# Reading an antibody interface with nhr-6

The target is nuclear hormone receptor family member nhr-6 from Rhabditida, named by orthology to a C. elegans protein.

Target sequence, possibly a single domain (residues carry no prefix): MFNDRITSGPSGLQSTTASSDPFGEDKLCAVCSDRAVCQHYGARTCEGCKGFFKRTVQKKAQYVCTGNKNCTIDKRFRSRCQYCRFQKCIAVGMVKEGKL

Starting antibody Fv (heavy chain H: and light chain L:, each numbered sequentially): VH: QVQLLESGGGLVQPGRSLRLSCAASGFTLNDYSMHWVRQPPGKGLEWVSGSGKRGRNTVYADSVKGRFTISRDSAKNSLHLQMNSLRVEDTALYYCAKRSRRIDSSGAAVYVLSIWGQGTMVTVSS VL: AIRMTQSPSSLSASVGDRVTITCRASQSVYDNLNWYQQKPGKAPNLLIYAADNLESGVPSRFSGSGSGTDFTLTISSLQPEDFATYYCQQDLKVPWTFGGGTKVEIK

Predicted starting complex, target first:
Amino acid sequence: MFNDRITSGPSGLQSTTASSDPFGEDKLCAVCSDRAVCQHYGARTCEGCKGFFKRTVQKKAQYVCTGNKNCTIDKRFRSRCQYCRFQKCIAVGMVKEGKL
Amino acid sequence: QVQLLESGGGLVQPGRSLRLSCAASGFTLNDYSMHWVRQPPGKGLEWVSGSGKRGRNTVYADSVKGRFTISRDSAKNSLHLQMNSLRVEDTALYYCAKRSRRIDSSGAAVYVLSIWGQGTMVTVSS
Amino acid sequence: AIRMTQSPSSLSASVGDRVTITCRASQSVYDNLNWYQQKPGKAPNLLIYAADNLESGVPSRFSGSGSGTDFTLTISSLQPEDFATYYCQQDLKVPWTFGGGTKVEIK
């Protein structure tokens, strides 16, 4: 998967594909350490954790941790424990826009 | 102690070449992106070129593309800028700068130009 | 390239004044905006990174705000050592670009 380098092309690269930092110093999601270029809901998060937080709040989803409520959340394993992923969203300060 | 020291500036005629050096101490150059930023006398800052971690990717401002080449010497822990076909408008103080990791208020990693050398002056004049 | 426009280009203020400097990007840079201070004969020093994060060792009278296209640097109580030129810089897209600078003079 990482066997060949894809150098930056001309300015015609799509922003989604070229959202990565050309110097290898990507800004990272506070929840899962995936690439994150801006804040969502008050914390620097990737699009995946943005969407996860949004869906969880909208659906009032309830999750159960099958471990000890301290699962490691990273890009590869963030979907393995939705309870701990959401707790980490809260811990890093994500909030739904409110009247406050 | 992290430091950057530029050298190799001078007075040259238009069309000639210069090679700038930036000696890094207190950190391993190849672990970070490294950049050249210039400032014409009495004017603002202009990013010139950047070299990705381990020299993997290089990017240039349009004004210098095709004339300047950024490079690294890993053995000497140094960054270089080969400047060919120099023009009067290339006259500036040239800074070497290091990008560093920081943690924002949400605990996320971000990167920013935090360490700068004092610069080396390049004057292009006939 | 993303143009960065600073305002004002210069200002004079008294010690103790609240000073506000603005930076406008020609397109959204989200929070990818840094502020630097430069004193005569010296290299730029990082003040603020990612719009509103204060660099370690920078006095708390400095603060940054904004997102998208409009950003501000505020000095809550101007001190004599704050006499300098201030630059904003976007690092969302290469080529990275700086504002034209704001020179702050003490009356």
């Amino acid at each position: 998967m990482f066997n060949d380098r894809i150098t930056s092309g001309p300015s015609g690269l799509q922003s989604t594909t070229a959202s990565s930092d050309p110097f290898g110093e990507d800004k990272l999601c506070a929840v899962c350490s995936d690439r994150a270029v801006c804040q969502h809901y008050g914390a620097r998060t990737c699009e995946g954790c943005k969407g996860f937080f949004k869906r969880t709040v909208q659906k009032k989803a309830q999750y159960v941790c099958t471990g000890n409520k301290n699962c490691t959340i990273d890009k590869r394993f963030r979907s393995r424990c939705q309870y701990c992923r959401f707790q980490k969203c809260i811990a890093v300060g994500m909030v739904k826009e409110g009247k406050l | 102690q992290v430091q950057l020291l530029e050298s190799g500036g001078g007075l040259v005629q238009p069309g000639r070449s210069l090679r700038l050096s930036c000696a890094a101490s207190g950190f391993t150059l190849n672990d970070y992106s490294m950049h050249w930023v210039r400032q014409p006398p009495g004017k603002g800052l202009e990013w010139v070129s950047g070299s990705g971690k381990r020299g993997r990717n290089t990017v240039y401002a349009d004004s210098v593309k095709g004339r300047f080449t950024i490079s690294r010497d890993s053995a000497k822990n140094s960054l270089h800028l080969q400047m060919n076909s120099l023009r009067v408008e290339d006259t500036a103080l040239y800074y070497c700068a290091k990008r560093s990791r920081r943690i924002d208020s949400s605990g996320a990693a971000v990167y920013v130009l935090s360490i700068w050398g004092q610069g080396t002056m390049v004057t292009v004049s006939s | 390239a993303i143009r960065m426009t600073q305002s004002p280009s210069s200002l004079s203020a008294s010690v103790g004044d609240r000073v506000t400097i603005t930076c406008r990007a020609s397109q959204s840079v989200y929070d990818n905006l840094n502020w630097y201070q430069q004193k005569p004969g010296k290299a730029p020093n990082l003040l603020i990174y990612a719009a509103d994060n204060l660099e370690s060792g920078v006095p708390s009278r400095f603060s940054g705000s904004g997102s998208g296209t409009d950003f501000t640097l505020t000095i809550s109580s101007l001190q004599p050592e704050d006499f300098a030129t201030y630059y904003c810089q976007q690092d969302l897209k290469v080529p990275w670009t700086f504002g034209g600078g704001t020179k702050v003079e003490i009356k």

Every structure and every change in binding described here is a computed prediction, not a laboratory measurement.

## The second CDR of each chain

Consider H:p.Gly52Ala, in CDR-H2. Does it raise, lower, or preserve predicted binding to the target?

Prediction: Preserves it. H:Gly52 only grazes the target's Phe23, whereas the added methyl group of alanine rests against it. Phe23 is already surrounded by H:Ser33, H:His35, H:Val59, L:Val94 and L:Trp96, so another small contact may have little to offer. The starting design remains the parent sequence, the best so far, from which we make the next variant.

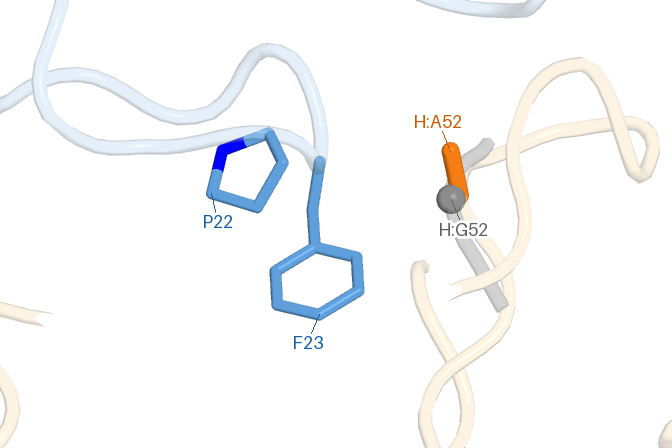
H:p.Gly52Ala near Pro22 and Phe23, with the old binder laid onto the new pose, the old residue in gray, the new in orange and target residues in blue. These views use one predicted model apiece and draw its polar contacts as dashes; the text follows the consensus of the predictions, so the two can differ.

Does L:p.Ala50Asp, in CDR-L2, leave modelled binding intact?

Prediction: Yes, and it improves it. L:Ala50 hardly reaches Arg44, but aspartate lies against Lys27 and forms salt bridges with both Lys27 and Arg44. Nearby, L:Asp31 gives up its own bridge to Arg44 and settles against Gln39. One carboxylate serving two positive side chains plausibly outweighs that loss. This variant becomes the parent sequence.

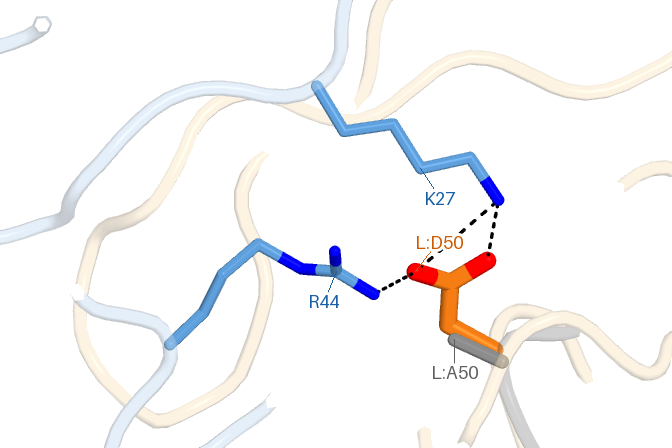
L:p.Ala50Asp with the target's Lys27 and Arg44.

## Along CDR-H3

How would you rate H:p.Tyr111Phe for predicted affinity: positive, negative, or null?

Prediction: Null, most likely. H:Tyr111 lies against Glu25 and Asp26. Phenylalanine keeps both contacts and adds one with Lys27, while L:Asp31 loses its packing against Gln39. The tyrosine hydroxyl therefore appears dispensable, although removing it brings no advantage. We keep the tyrosine.

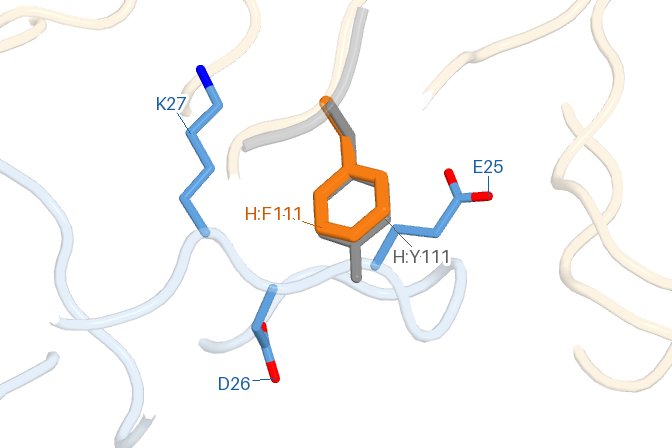
H:p.Tyr111Phe with the target's Glu25, Asp26 and Lys27.

Suppose we need a binder predicted to be at least as good as the parent sequence. Does the H:p.Ser106Tyr variant clear that bar?

Prediction: No, it falls short. H:Ser106 touches Ala43 and hydrogen bonds to the backbone of Arg44. Tyrosine retains the Ala43 contact but loses the bond. Both side chains carry a hydroxyl, yet tyrosine holds it much farther from the main chain, probably too far to do the same job. Serine stays.

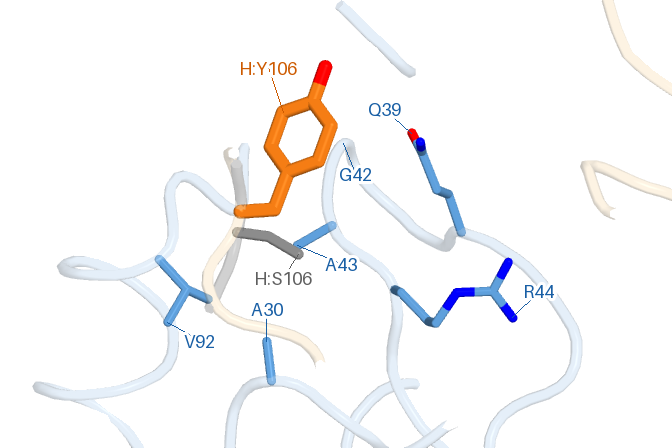
H:p.Ser106Tyr among target residues including Ala43, Arg44 and Val92.

How does H:p.Asp104Tyr change computed affinity for the target?

Prediction: Probably lowers it. H:Asp104, which forms a salt bridge with Arg44 in the starting design, only brushes it in the parent sequence. Tyrosine finds no stable contact at all. H:Ser106 also loses Ala43 and its bond to the Arg44 backbone, touching Val92 instead, and L:Asp50 stops packing against Lys27. The replacement may disturb how the loop sits, and we discard it.

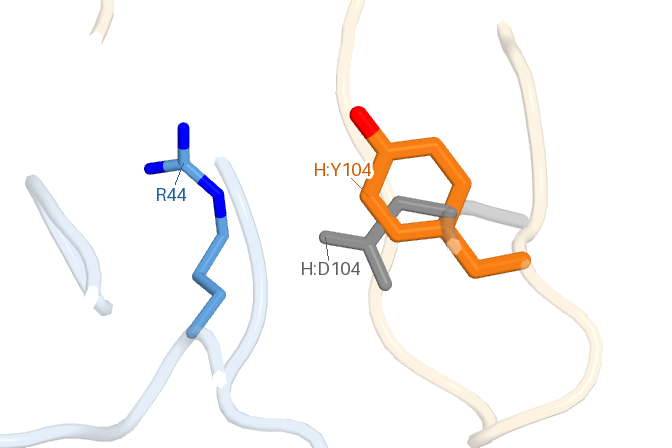
H:p.Asp104Tyr with the target's Arg44.

## Side chains around the target's loops

Consider H:p.Tyr32Lys, in CDR-H1. Should we expect binding to rise, fall, or hold?

Prediction: It holds. A positive charge near Glu25 could in principle make a salt bridge, but lysine, like the tyrosine before it, only skims that residue. Meanwhile H:Lys53 loses its packing against Glu25. Being near an opposite charge does not guarantee a pairing, and the parent sequence is unchanged.

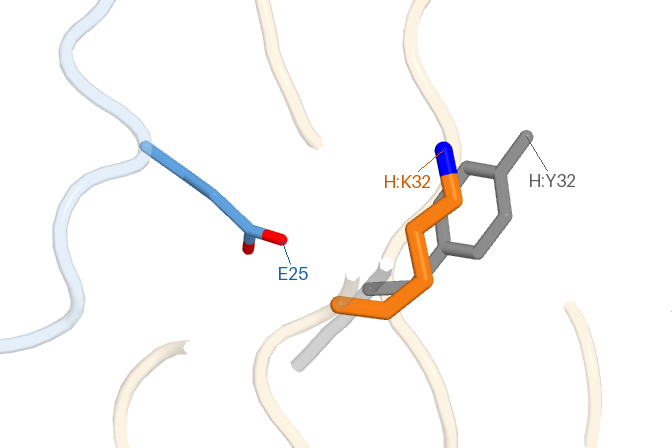
H:p.Tyr32Lys with the target's Glu25.

Does L:p.Tyr30Ala, in CDR-L1, leave predicted binding intact?

Prediction: No, it impairs binding. Both tyrosine and alanine touch Cys38, so the contacts alone do not explain the decline. A reasonable inference is that a broad ring covers this patch of target more fully than a methyl group can. We retain L:Tyr30.

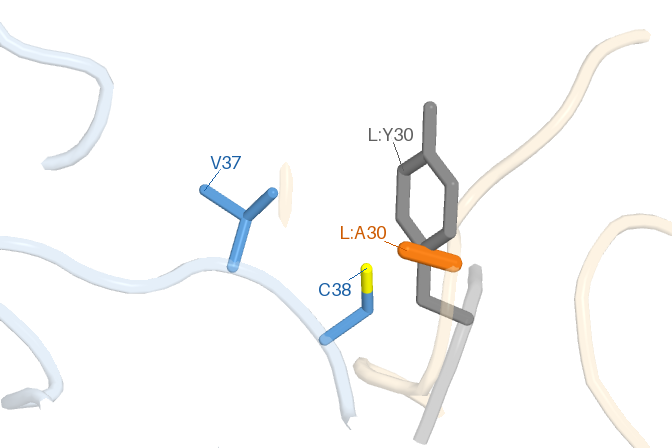
L:p.Tyr30Ala with the target's Val37 and Cys38.

Is L:p.Trp96Phe, in CDR-L3, positive, negative, or null for modelled affinity?

Prediction: Null, most likely. L:Trp96 is among the residues surrounding Phe23, and phenylalanine meets the same partner. A single aromatic ring seems sufficient for this nonpolar contact. With nothing gained, tryptophan stays in the parent sequence.

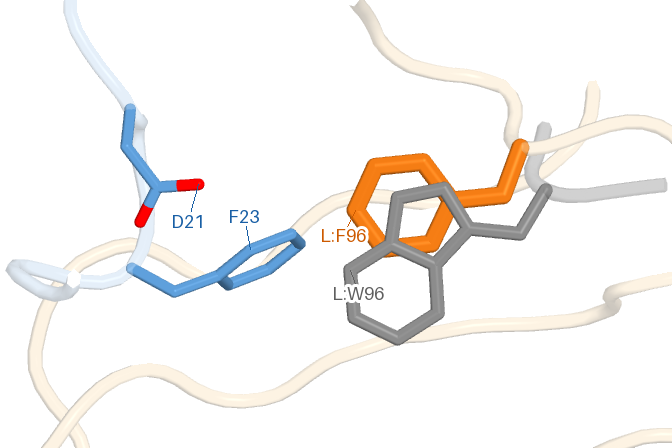
L:p.Trp96Phe with the target's Asp21 and Phe23.

We want at least the predicted binding of the parent sequence. Does H:p.Tyr111His, in CDR-H3, meet that standard?

Prediction: Yes, it matches it. Histidine stays against Glu25 and exchanges tyrosine's packing against Asp26 for a hydrogen bond to that residue's backbone. Elsewhere, L:Asp31 loses both its packing against Gln39 and a hydrogen bond to the Gln39 backbone. Gains and losses may cancel, and the replacement is not carried forward.

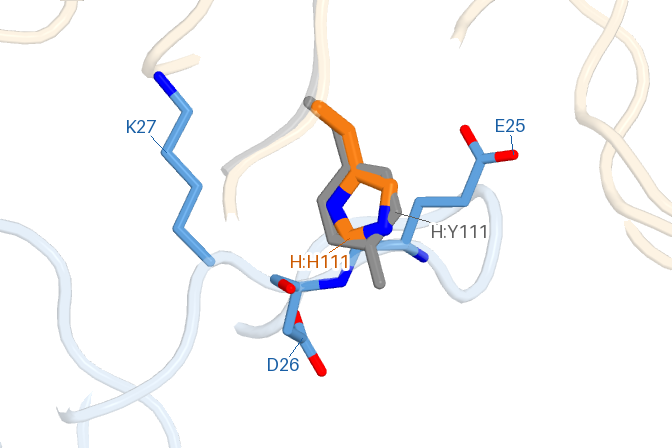
H:p.Tyr111His with Glu25, Asp26 and Lys27 of the target, the old binder overlaid on the new pose.

Is the modelled interaction likely to be reinforced by H:p.Ser51Arg, in CDR-H2?

Prediction: No, likely left as is. Serine and arginine each make only glancing contact with Phe23, and the new charge finds no partner on the target. A hydrogen bond appears between the backbones of H:Lys53 and Phe23, without evident benefit. We keep serine.

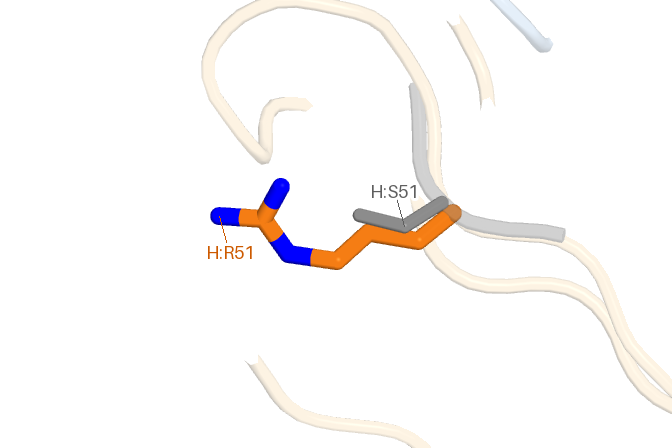
H:p.Ser51Arg, with no target residue close enough to be drawn.

Consider H:p.Tyr111Trp, back in CDR-H3. Does it raise, lower, or preserve computed binding?

Prediction: Raises it. Tryptophan keeps the Glu25 contact and replaces packing against Asp26 with a hydrogen bond to its backbone. The backbones of H:Lys53 and Phe23 also pair up.

We have seen each bond without an improvement, the first with H:His111 and the second with H:Arg51, so neither seems sufficient alone. The advantage may come from combining a hydrogen bond donor with a larger ring while, unlike the histidine variant, preserving the contacts between L:Asp31 and Gln39. This variant is now the parent sequence.

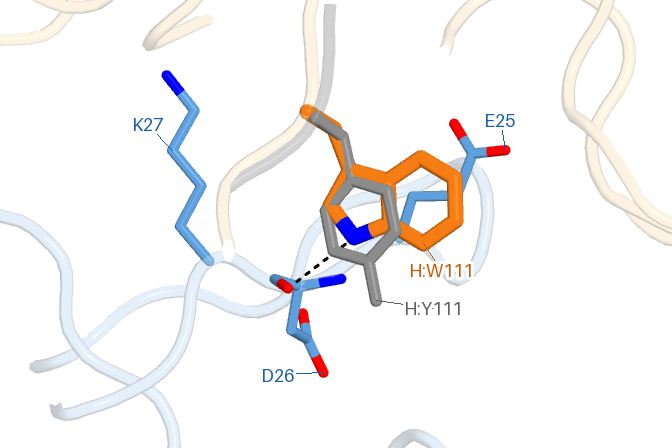
H:p.Tyr111Trp with the target's Glu25, Asp26 and Lys27.

## The polar network around Lys27

Does L:p.Asn32Ser, in CDR-L1, leave expected binding intact?

Prediction: No, it weakens it. L:Asn32 hydrogen bonds to Lys27, Arg44 and the backbone of Val37, whereas serine retains only the bond to Lys27. The shorter side chain presumably cannot span the partners that an amide links. The backbone bond between H:Lys53 and Phe23 also disappears. H:Val59 gains contact with Pro22, and H:Arg99 no longer sits close to the like charge of Lys27, but these changes apparently do not compensate. Asparagine stays.

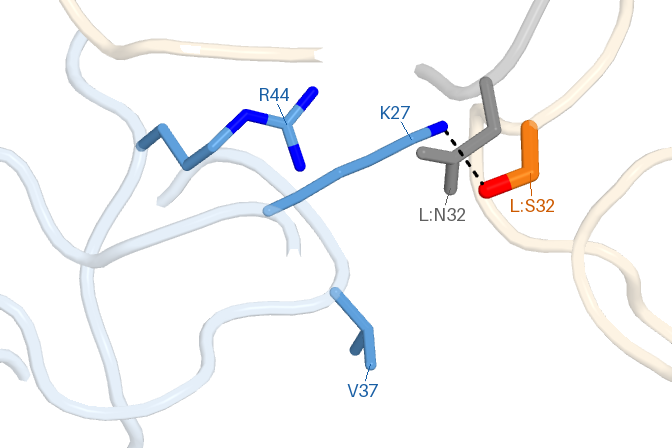
L:p.Asn32Ser with the target's Lys27, Val37 and Arg44.

Would you rate H:p.Arg99His, in CDR-H3, as positive, negative, or null for predicted affinity?

Prediction: Negative, most likely. H:Arg99 forms salt bridges with Asp21 and Glu25. Histidine, shorter and mostly neutral, still touches Glu25 and hydrogen bonds to it, but makes neither bridge. Again H:Val59 gains Pro22 and H:Lys53 loses its backbone bond to Phe23. Pairing with the acidic residues seems worth more than relieving any repulsion from Lys27, and we keep arginine.

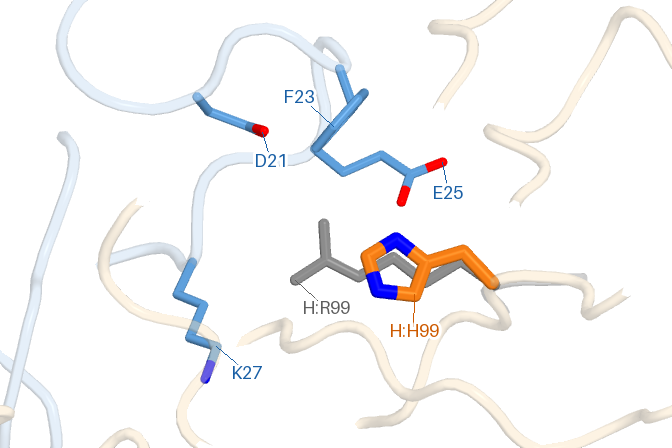
H:p.Arg99His with the target's Asp21, Phe23, Glu25 and Lys27.

## Heavy-chain loops facing Leu28, Arg44 and Phe23

Our bar is still the predicted binding of the parent sequence. Does H:p.Ala109Val, in CDR-H3, clear it?

Prediction: Yes, and surpasses it. Alanine and valine both rest against Leu28 and share a backbone-to-backbone hydrogen bond with it, so no new partner explains the gain. Branched valine may fit the leucine more snugly, or favor the extended backbone shape that suits such a bond. We carry it into the parent sequence.

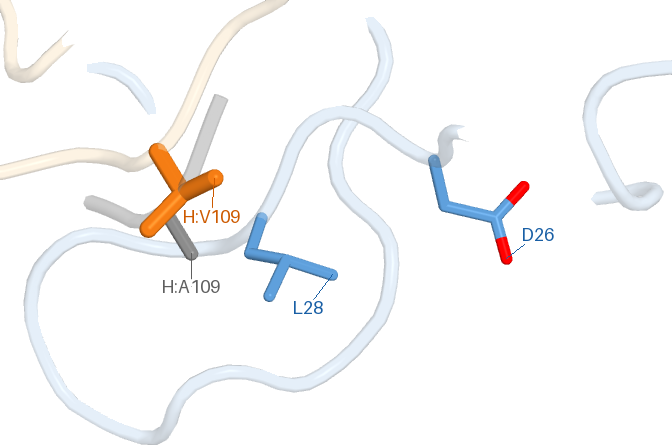
H:p.Ala109Val with the target's Asp26 and Leu28.

How does H:p.Asp104Ser, in the same loop, change modelled affinity?

Prediction: Probably lowers it. The faint contact with Arg44 gives way to no lasting contact. H:Ser106 loses Ala43, and L:Asp50 loses its packing and salt bridge with Lys27, although L:Asp52 gains a hydrogen bond to Gln39. Since small serine and large tyrosine both fare worse here, bulk alone is an unlikely cause. Aspartate may contribute through its charge or by shaping the loop, and it stays.

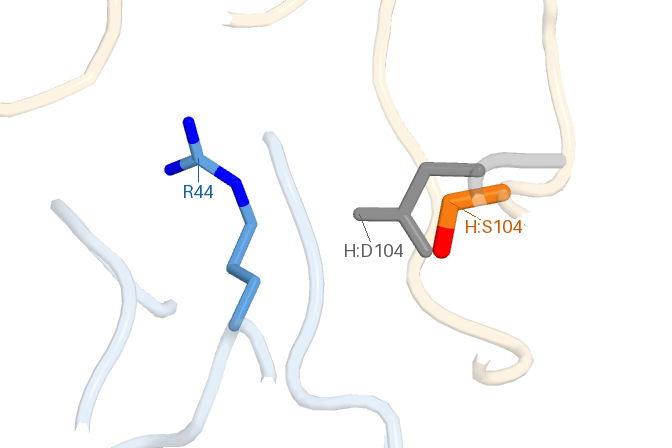
H:p.Asp104Ser with the target's Arg44.

Now that the parent sequence has changed, is the predicted interaction likely to be reinforced by H:p.Gly52Ala?

Prediction: No, likely left as is. Alanine once more turns a marginal approach to Phe23 into a packing contact. The same result in two backgrounds suggests that there is room for a methyl group but little need for one. Glycine remains.

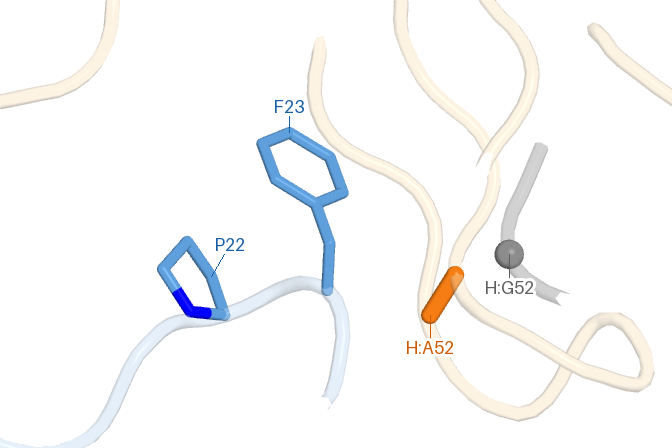
H:p.Gly52Ala with the target's Pro22 and Phe23.

Consider H:p.Ser51Phe, next door in CDR-H2. Does it raise, lower, or preserve expected binding?

Prediction: Preserves it. Like serine, the new ring scarcely meets Phe23, although H:Arg56 picks up a contact with Gly24. Neither arginine nor phenylalanine makes a difference here, probably because this side chain is not placed to engage the target. The parent sequence stands.

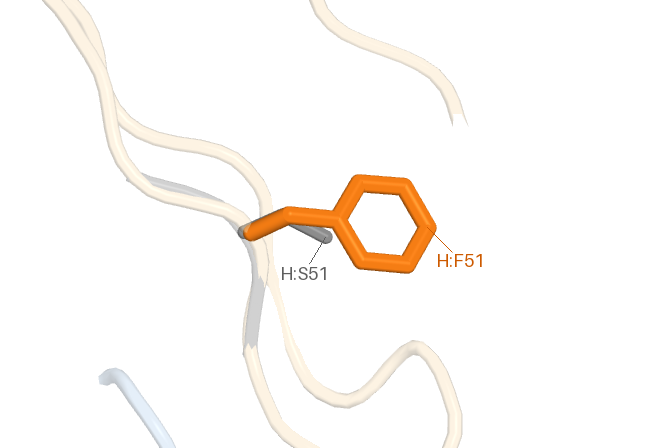
H:p.Ser51Phe, with the old binder overlaid on the new pose and no target residue near enough to show.

Does H:p.Ala108Asp, in CDR-H3, leave computed binding intact?

Prediction: No, it impairs binding severely. H:Ala108 nestles against Ala30 and Arg44. With aspartate, the binder cannot be placed reliably on the target, so there are no new contacts to interpret. Although Arg44 offers an opposite charge nearby, the likely difficulty is forcing a larger, charged group into a space suited to a methyl. We keep alanine.

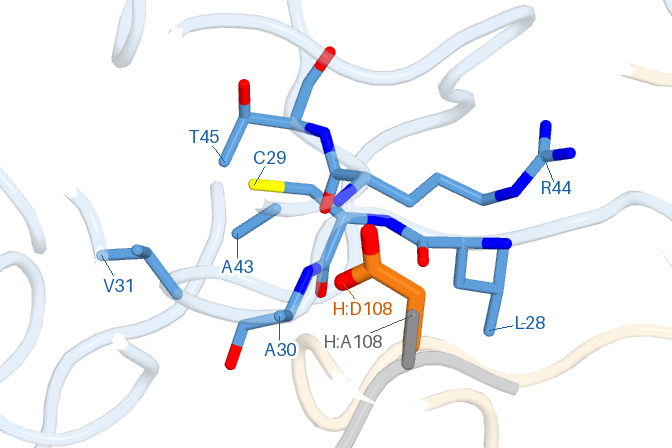
H:p.Ala108Asp laid onto the earlier design's pose, among target residues including Leu28, Ala30 and Arg44.

## The whole interface

The best design overall combines L:p.Ala50Asp, H:p.Tyr111Trp and H:p.Ala109Val. It is predicted to bind far better than the starting design, and its interface is modelled with confidence.

Final sequence: VH: QVQLLESGGGLVQPGRSLRLSCAASGFTLNDYSMHWVRQPPGKGLEWVSGSGKRGRNTVYADSVKGRFTISRDSAKNSLHLQMNSLRVEDTALYYCAKRSRRIDSSGAVVWVLSIWGQGTMVTVSS VL: AIRMTQSPSSLSASVGDRVTITCRASQSVYDNLNWYQQKPGKAPNLLIYDADNLESGVPSRFSGSGSGTDFTLTISSLQPEDFATYYCQQDLKVPWTFGGGTKVEIK

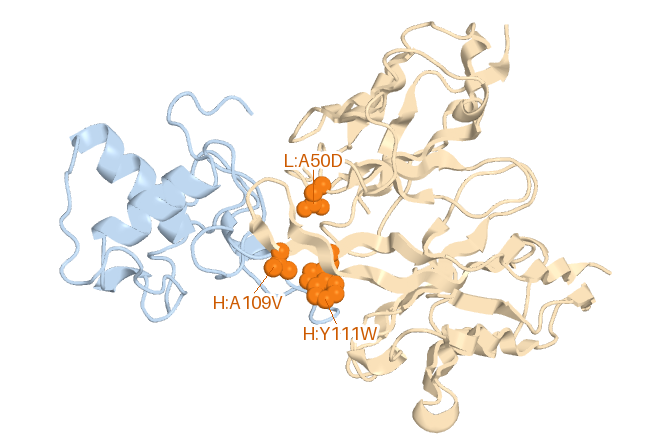
The final complex, with the target in pale blue, the binder in pale orange and side chains that differ from the start as orange spheres.

What, then, does this target want from a binder? The predictions favor matching charges on two patches. Lys27 and Arg44 take a carboxylate at L:Asp50 and an amide at L:Asn32, with L:Asp91 also bridging to Lys27. Asp21 and Glu25 take the long, positive side chain of H:Arg99.

Along CDR-H3, they favor a small residue at H:Ala108, a branched nonpolar one at H:Val109 against Leu28, and a large ring at H:Trp111 that can hydrogen bond to the Asp26 backbone. On the light chain, they prefer the ring of L:Tyr30 beside Cys38, and accept either tryptophan or phenylalanine at L:96 against Phe23.

Extra bulk at H:Ser51 or H:Gly52, or a positive charge at H:Tyr32, brings no predicted gain. The predictions argue against shortening L:Tyr30, L:Asn32 or H:Arg99, putting a bulky ring at H:Ser106, or giving up H:Asp104 despite its slight direct contact. Most strongly, they argue against aspartate in place of H:Ala108.